Side-chain changes in a minibinder against a mycobacterial PUA domain-containing protein

The target is a PUA domain-containing protein from a Mycobacterium species, or possibly one domain of that protein: MRYAAEAAGSLTLDEGAVRAVVAQRRSLLAAGITTISGRFYAGDVVELRGPDATMVARGVVAYDATELATMMGRSTTDLPGELRRPAVHADDLVAVQPAK

The starting design is a minibinder of 83 residues: SILSAFEDFFITYAALFSDPNNEELREKLRALTYALNDEEIRKEFEEAMEILKTDEKAFKEAFNELGYKVLLIYKEVRRKAAQ

Backbone model:
Amino acid sequence: MRYAAEAAGSLTLDEGAVRAVVAQRRSLLAAGITTISGRFYAGDVVELRGPDATMVARGVVAYDATELATMMGRSTTDLPGELRRPAVHADDLVAVQPAK
Amino acid sequence: SILSAFEDFFITYAALFSDPNNEELREKLRALTYALNDEEIRKEFEEAMEILKTDEKAFKEAFNELGYKVLLIYKEVRRKAAQ
């Protein structure tokens, strides 16, 4: 999956989710999303931003924006089975490299 | 279009979930419940707003149930439009 395309939207993450995605290279779970912006569908590229709005990664979402809107802030075990996949799988994430 | 109204609903819904006391978002979402043309959704929205006045945890549970119900309706409308 190419990540050079213009992002269709963005997800704002809490600090724990930033650490999980950037430092630990783990999948982004819906529980770590605090804000959704834009109109996008499963398979679209979105920006992942920390609480200070700094972009920390780009990724391919597994769900439409409408689906994610109903999943935000909920643990995986509290979601219906079809919504229990990560919001962005680790294999579909690219962390932003800081400029030197 | 009706699909666009659903999509606007979810954008506003997600924003309100994170900022429940935002009057502008509440009024925008209320207007969108009328655009969806579903009396049950309108009633459930107003019930959730009443709960918000006294119990934020109960509000979030009711609001989650509302969101999921609207999502199921939207998926069916979208599926029919794709045929």

The site centres on a target helix bearing A65, T66, E67, A69 and T70. Around it lie the strand residue T34 and loops carrying R39, Y41, D64, M72, R74, P80, E82 and L83. The binder meets this surface with helices 1 and 4. All structures and outcomes described here are computed predictions, untested by experiment. Each variant is built from, and compared with, the best design so far, called the template.

1. Y68R replaces a helix 4 tyrosine that rests against the target's P80 and L83 and hydrogen-bonds to E82. The variant is predicted to bind worse, and the template stands. No reliable complex emerges, but arginine plausibly covers this nonpolar patch less well than a ring does.

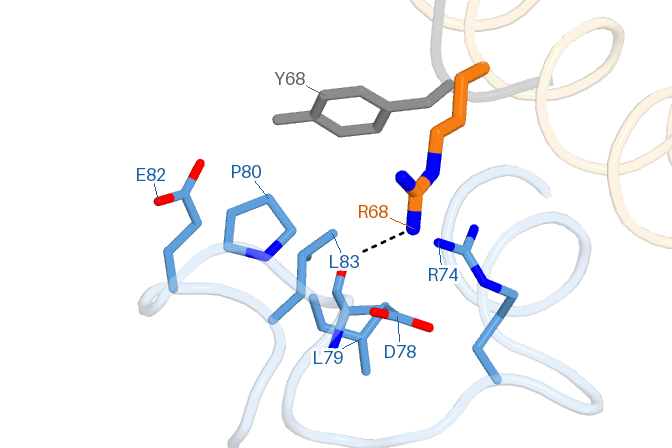
Y68R near the target's P80, E82 and L83, with the old side chain in gray, the new one in orange and target residues in blue. The close-ups each come from a single predicted structure, whose polar contacts are dashed; the text counts only contacts that most of the models share.

2. E7I+F10I alters helix 1, where E7 forms a salt bridge with the target's R39 and a hydrogen bond to Y41, and F10 covers the target's T66, A69 and T70. Predicted binding goes down, and the pair is discarded. The binder's placement is uncertain. Isoleucine cannot reproduce glutamate's polar bonds, although either change could be responsible.

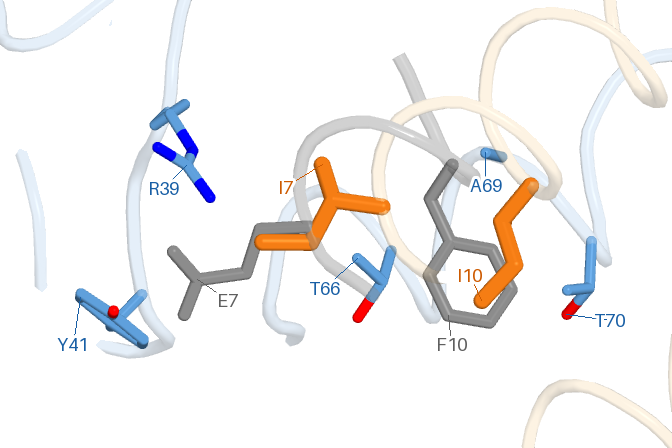
E7I+F10I with the target's R39, Y41, T66, A69 and T70.

3. F10L+I11L changes the same phenylalanine and its neighbour, which lies against the target's R39. Introducing the pair increases predicted affinity, and this variant becomes the template. L10 contacts the target's T66, L11 reaches A65 as well as R39, and the binder's E7 now also meets T66. The leucines may let the helices fit together better, but their contributions cannot be separated.

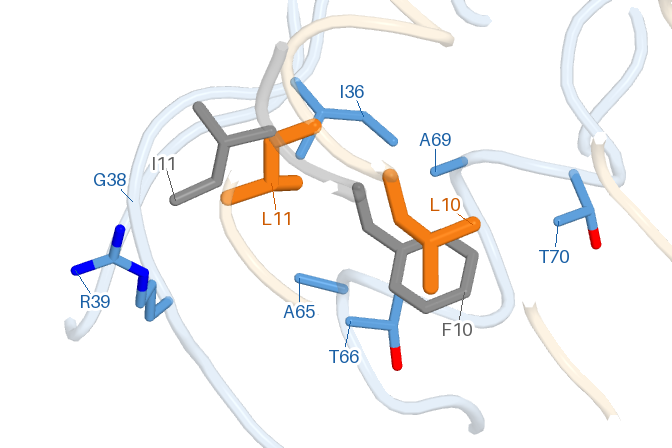
F10L+I11L with the target's R39, A65, T66, A69 and T70.

4. D55S+Y74F changes a loop aspartate with no persistent target contact and a helix 4 tyrosine that touches the target's T66. The variant is the stronger predicted binder, and both changes are carried forward. S55 still has no lasting contact, while F74 stays against T66. Removing a hydroxyl may suit that contact, though an indirect effect of the loop is also possible.

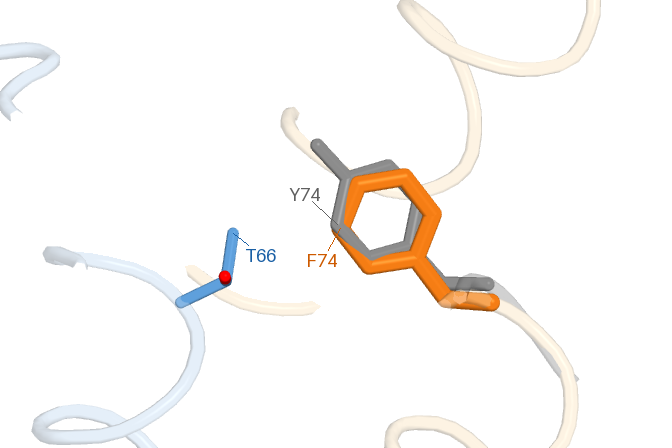
Y74F beside the target's T66.

5. S4D replaces a helix 1 serine that grazes the target's R39. This variant is expected to bind worse and is set aside. Despite the nearby positive charge, D4 forms no lasting contact with the target. The contacts offer little explanation for the decline.

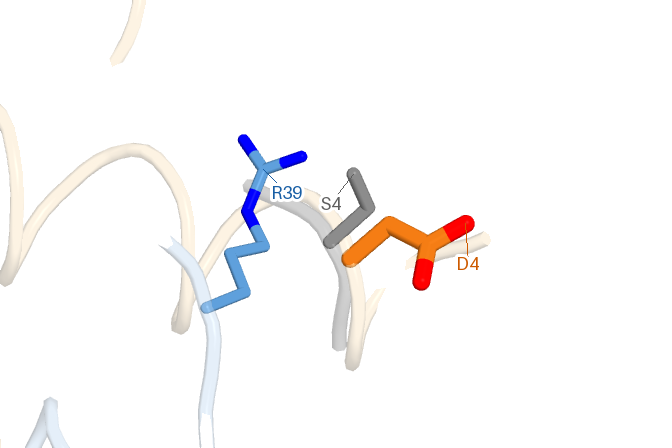
S4D beside the target's R39.

6. Y13F+A14V alters two helix 1 residues: Y13 brushes the target's A69 and T70, and A14 sits against A69. Computed binding falls sharply, so the template is retained. The variant has no well-defined position on the target. Valine may be too bulky for the space alanine fills, but the lost tyrosine hydroxyl could also matter.

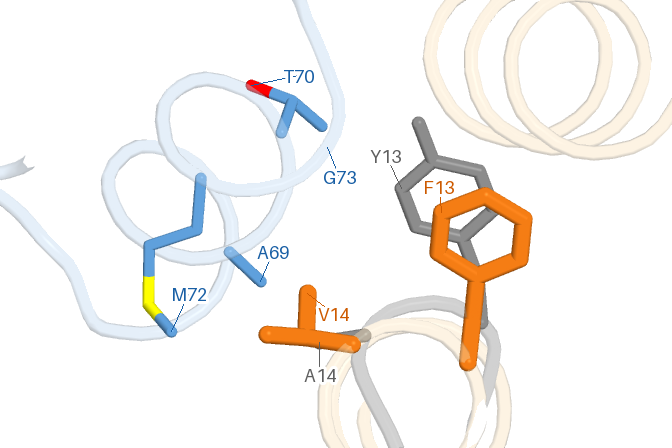
Y13F+A14V with the target's A69, T70, M72 and G73.

7. D8S+L10I replaces an aspartate salt-bridged to the target's R39 and the leucine against its T66. Together these changes greatly decrease predicted affinity, and neither is kept. No dependable binding arrangement is found. Loss of the charge pair and the different branching of isoleucine are both plausible causes.

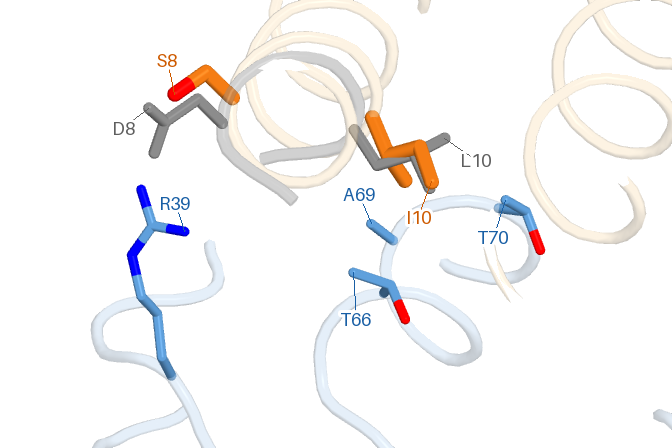
D8S+L10I with the target's R39, T66, A69 and T70.

8. F74L exchanges the ring lying against the target's T66 for a smaller aliphatic side chain. The variant is the weaker predicted binder, and the template keeps F74. L74 still touches T66, but on helix 1, S18 loses its hydrogen bond to the backbone of the target's T34. The ring may therefore help set the angle at which the whole binder sits.

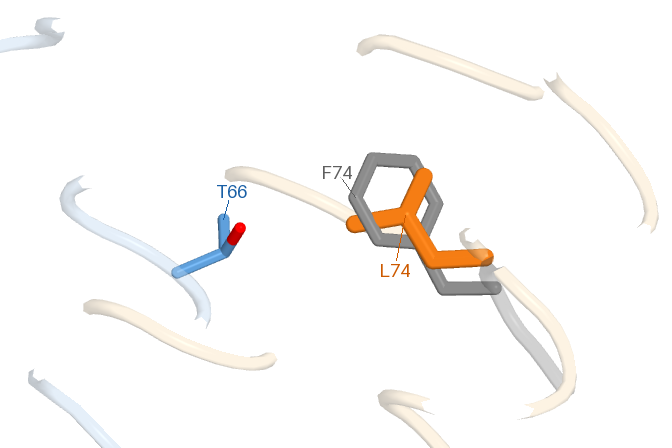
F74L beside the target's T66.

9. L10V shortens the helix 1 leucine that contacts the target's T66. The variant is predicted to bind far worse, and leucine stays. The binder can no longer be placed reliably, and here position 10 alone is responsible. Valine probably lacks the necessary reach, and its branching next to the backbone, a feature shared with isoleucine, is less favorable in a helix.

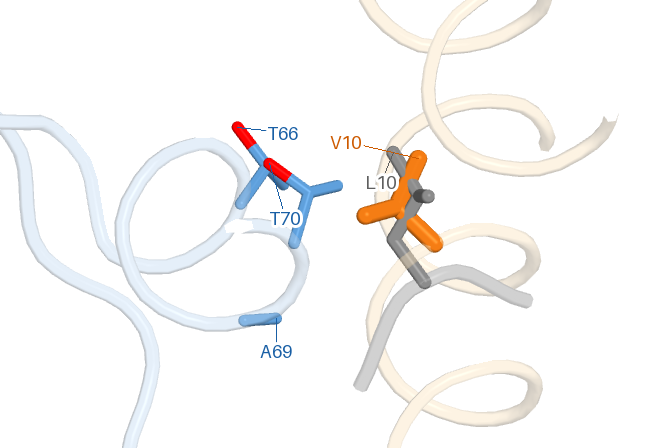
L10V with the target's T66, A69 and T70.

10. F17K puts lysine in place of a helix 1 phenylalanine that only skims the target's M72. Predicted binding rises sharply, and the variant becomes the template. K17 lies along M72 and hydrogen-bonds to the target backbone at A69, T70 and M72. Carbonyl oxygens at the C-terminal end of a helix lack their usual partners, so the lysine's ammonium group probably caps the target helix, which a phenyl ring cannot do.

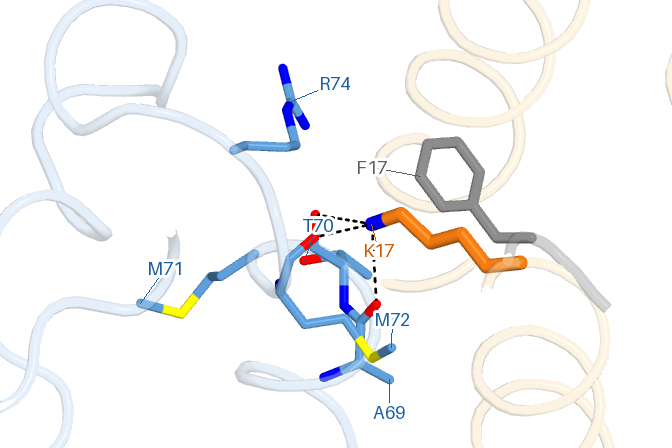
F17K with the target's A69, T70, M71, M72 and R74.

11. N64D+F74S alters helix 4, where N64 leans on the target's R74 and F74 on its T66. The pair leaves predicted affinity about unchanged and is not adopted. The new aspartate adds a salt bridge to the target's R74, while the serine makes no steady contact. The binder's L71 also loses the target's T66, and the binder's R78 loses its salt bridge to the target's D64. A gain at one end of helix 4 may offset losses at the other.

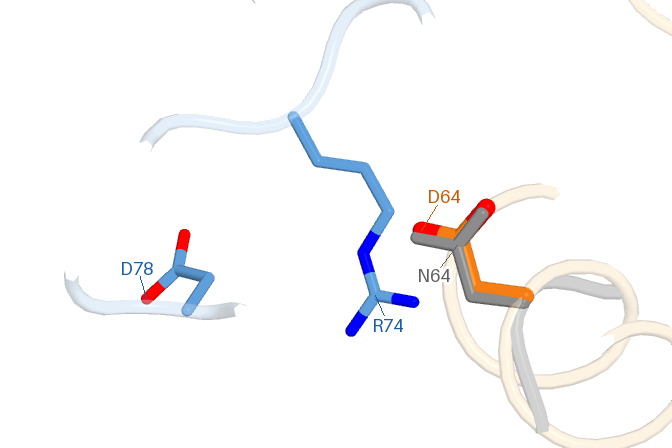
N64D with the target's R74 and D78.

12. K17E reverses the charge of the residue bonded to the target backbone at A69, T70 and M72. The variant is much the weaker predicted binder, so K17 remains. E17 loses those hydrogen bonds and retains only a glancing contact with M72. A carboxylate cannot donate hydrogen bonds to carbonyl oxygens and is likely repelled by them, which supports the capping interpretation.

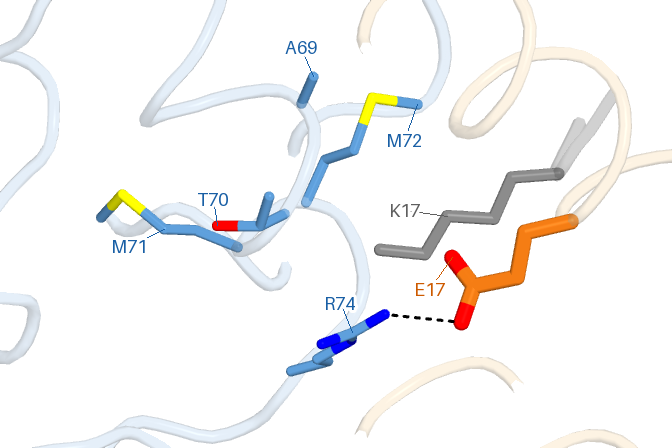
K17E with the target's A69, T70, M71, M72 and R74.

13. E7M+Y68E replaces the glutamate that engages the target's R39, Y41 and T66, and the tyrosine that engages its P80, E82 and L83. This variant is computed to bind far worse and is dropped. Its binding geometry is unresolved. Methionine cannot form the salt bridge, and E68 would bring negative charge near the target's E82, so both changes may contribute.

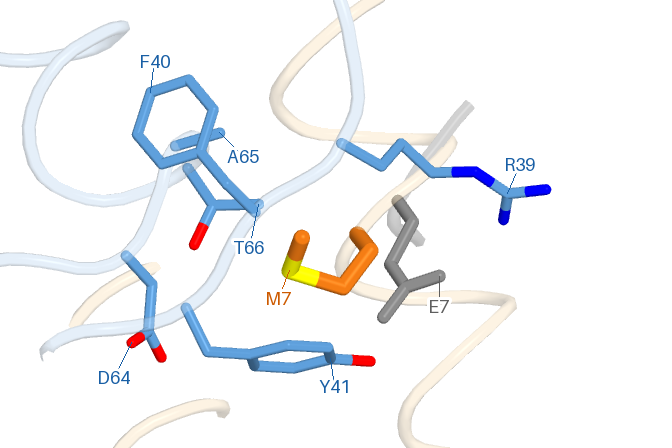
E7M with the target's R39, Y41 and T66 and their neighbours.

14. S4D is now made in the template containing K17, where S4 again lightly touches the target's R39. Predicted binding stays about level, and serine is retained. D4 makes only the same marginal contact. Aspartate helps in neither background, which suggests that simply lying near an opposite charge is not enough to make a useful salt bridge.

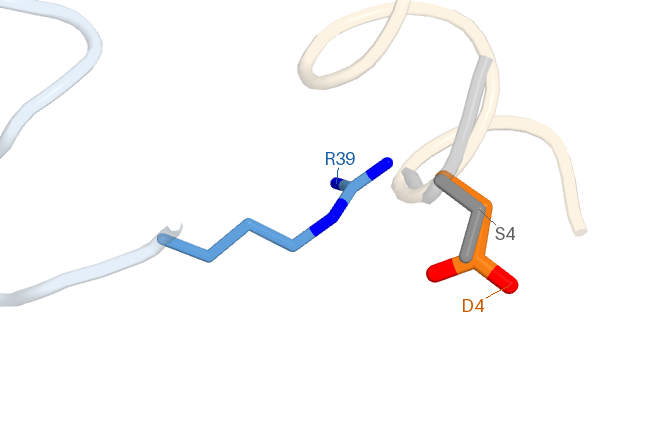
S4D beside the target's R39.

15. L10Y+A14Y places large aromatic side chains at the positions that meet the target's T66 and A69, respectively. Introducing them greatly lowers modelled affinity, and the template is unchanged. No trustworthy complex is obtained. Crowding against the target helix is a likely cause, perhaps especially at position 14, since the starting design accommodates a ring at position 10.

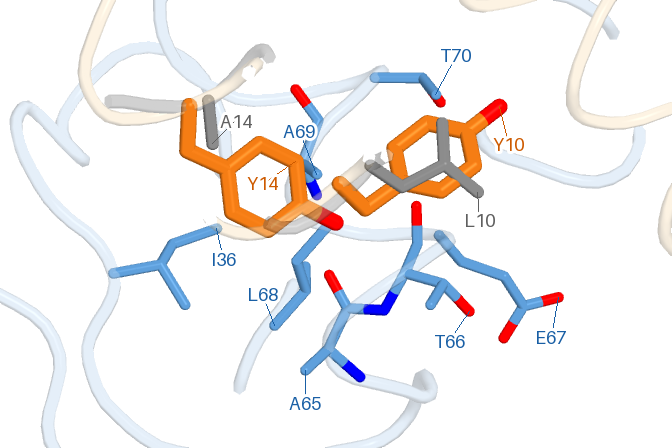
L10Y+A14Y laid onto the template's pose, with the target's I36 and A65 through T70.

16. E7R reverses the charge of the glutamate that pairs with the target's R39, hydrogen-bonds to Y41 and touches T66. The variant is the weaker binder in prediction and is not carried forward. R7 preserves the T66 contact but loses the polar interactions. The value of E7 thus appears to lie in its carboxylate, whereas arginine brings like charges together.

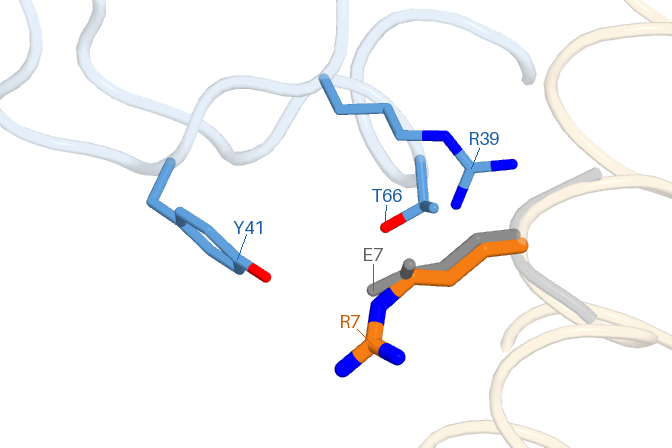
E7R with the target's R39, Y41 and T66.

17. L10I+N64I substitutes isoleucine for the residues resting on the target's T66 and R74, respectively. The variant is predicted to bind far worse and is discarded. Both isoleucines keep those contacts, but the binder's Y13 loses the target's A69, and K17 loses its hydrogen bond to the M72 backbone. Branching at position 10 may displace helix 1, in keeping with L10V, although N64I cannot be excluded.

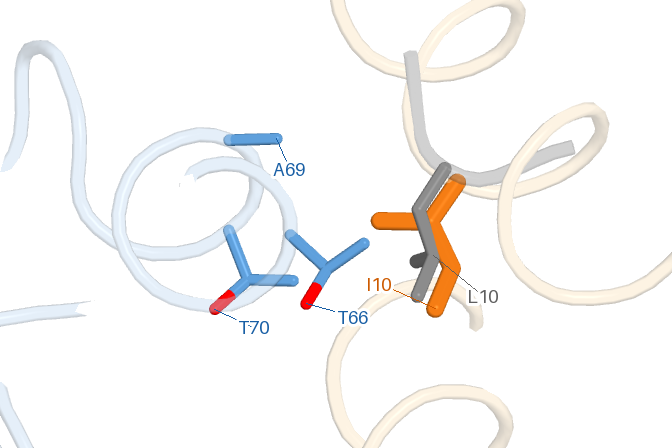
L10I with the target's T66, A69 and T70.

18. Y13R+Y68H replaces two tyrosines: Y13 now lies against the target's A69 and T70, while Y68 contacts its P80, L83 and E82. Expected binding drops steeply, and both tyrosines stay. The variant finds no well-supported position on the target. The more polar replacements may cover these surfaces poorly, but the loss cannot be assigned to either alone.

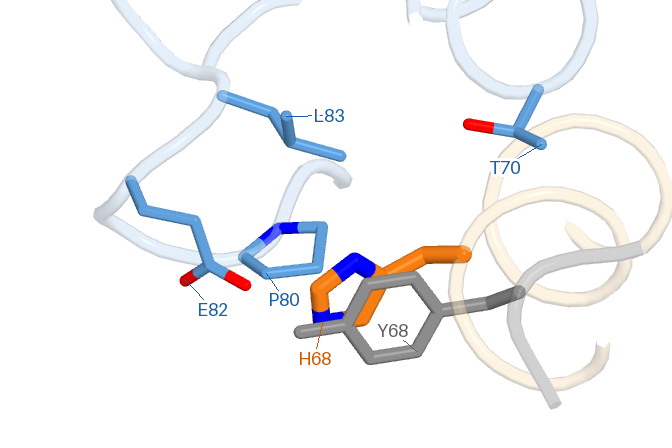
Y68H laid onto the template's pose, with the target's T70, P80, E82 and L83.

19. S18T adds a methyl group to the helix 1 serine that hydrogen-bonds to the backbone of the target's T34. The change leaves predicted affinity essentially as it is, and the template keeps serine. T18 only brushes the target's T34 and M72, suggesting that the hydrogen bond contributes little by itself. Its loss with F74L may then be a sign of altered seating more than a cause of that decline.

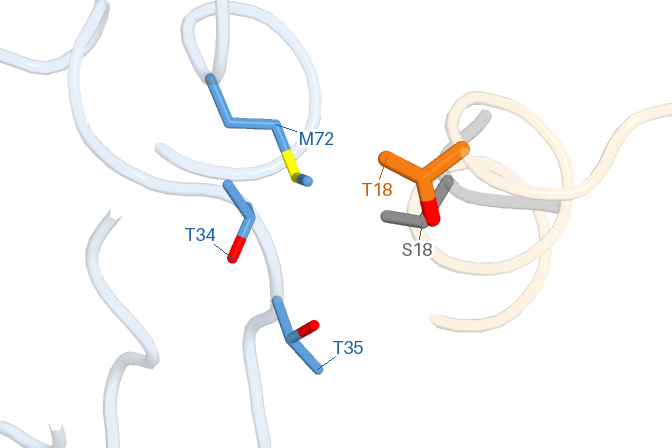
S18T with the target's T34, T35 and M72.

The best design overall is variant 10, which carries F10L+I11L+F17K+D55S+Y74F. It is predicted to bind far better than the starting design, and its interface is modelled with confidence.

Its sequence is: SILSAFEDFLLTYAALKSDPNNEELREKLRALTYALNDEEIRKEFEEAMEILKTSEKAFKEAFNELGYKVLLIFKEVRRKAAQ

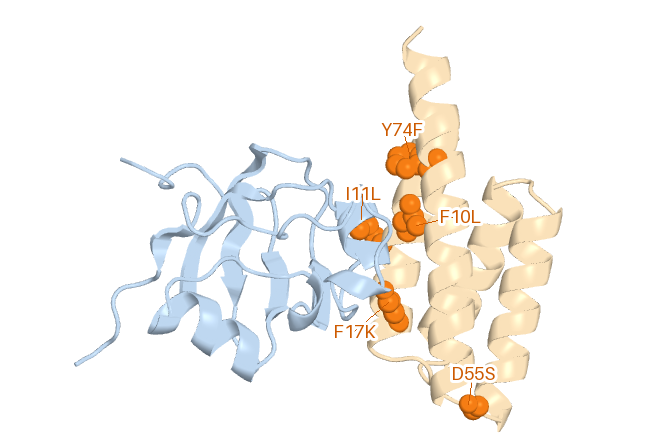
The final complex, with the target in pale blue, the binder in pale orange and side chains that differ from the start as orange spheres.

Against this target, the predictions favor a binder whose helix 1 combines close packing with charged anchors on either side. The clearest gain comes from lysine at position 17, which donates hydrogen bonds to the target backbone at A69, T70 and M72. At the other end, the acidic E7 and D8 pair with the target's R39. Between these anchors, the favored arrangement has leucines at 10 and 11, tyrosine at 13 and a small alanine at 14, although positions 8, 11, 13 and 14 are examined only in combinations.

On helix 4, the predictions favor tyrosine at 68 against the target's P80, E82 and L83, and phenylalanine at 74 against its T66. The binder's L71 adds nonpolar contact, and its K75 and R78 form salt bridges with the target's E67 and D64, but these positions are never varied. The changes to avoid, by prediction, are charge reversal at 7 or 17, valine and probably isoleucine at 10, arginine at 68, leucine at 74 and, less certainly, added bulk at 14. Aspartate at 4 and threonine at 18 offer no predicted benefit.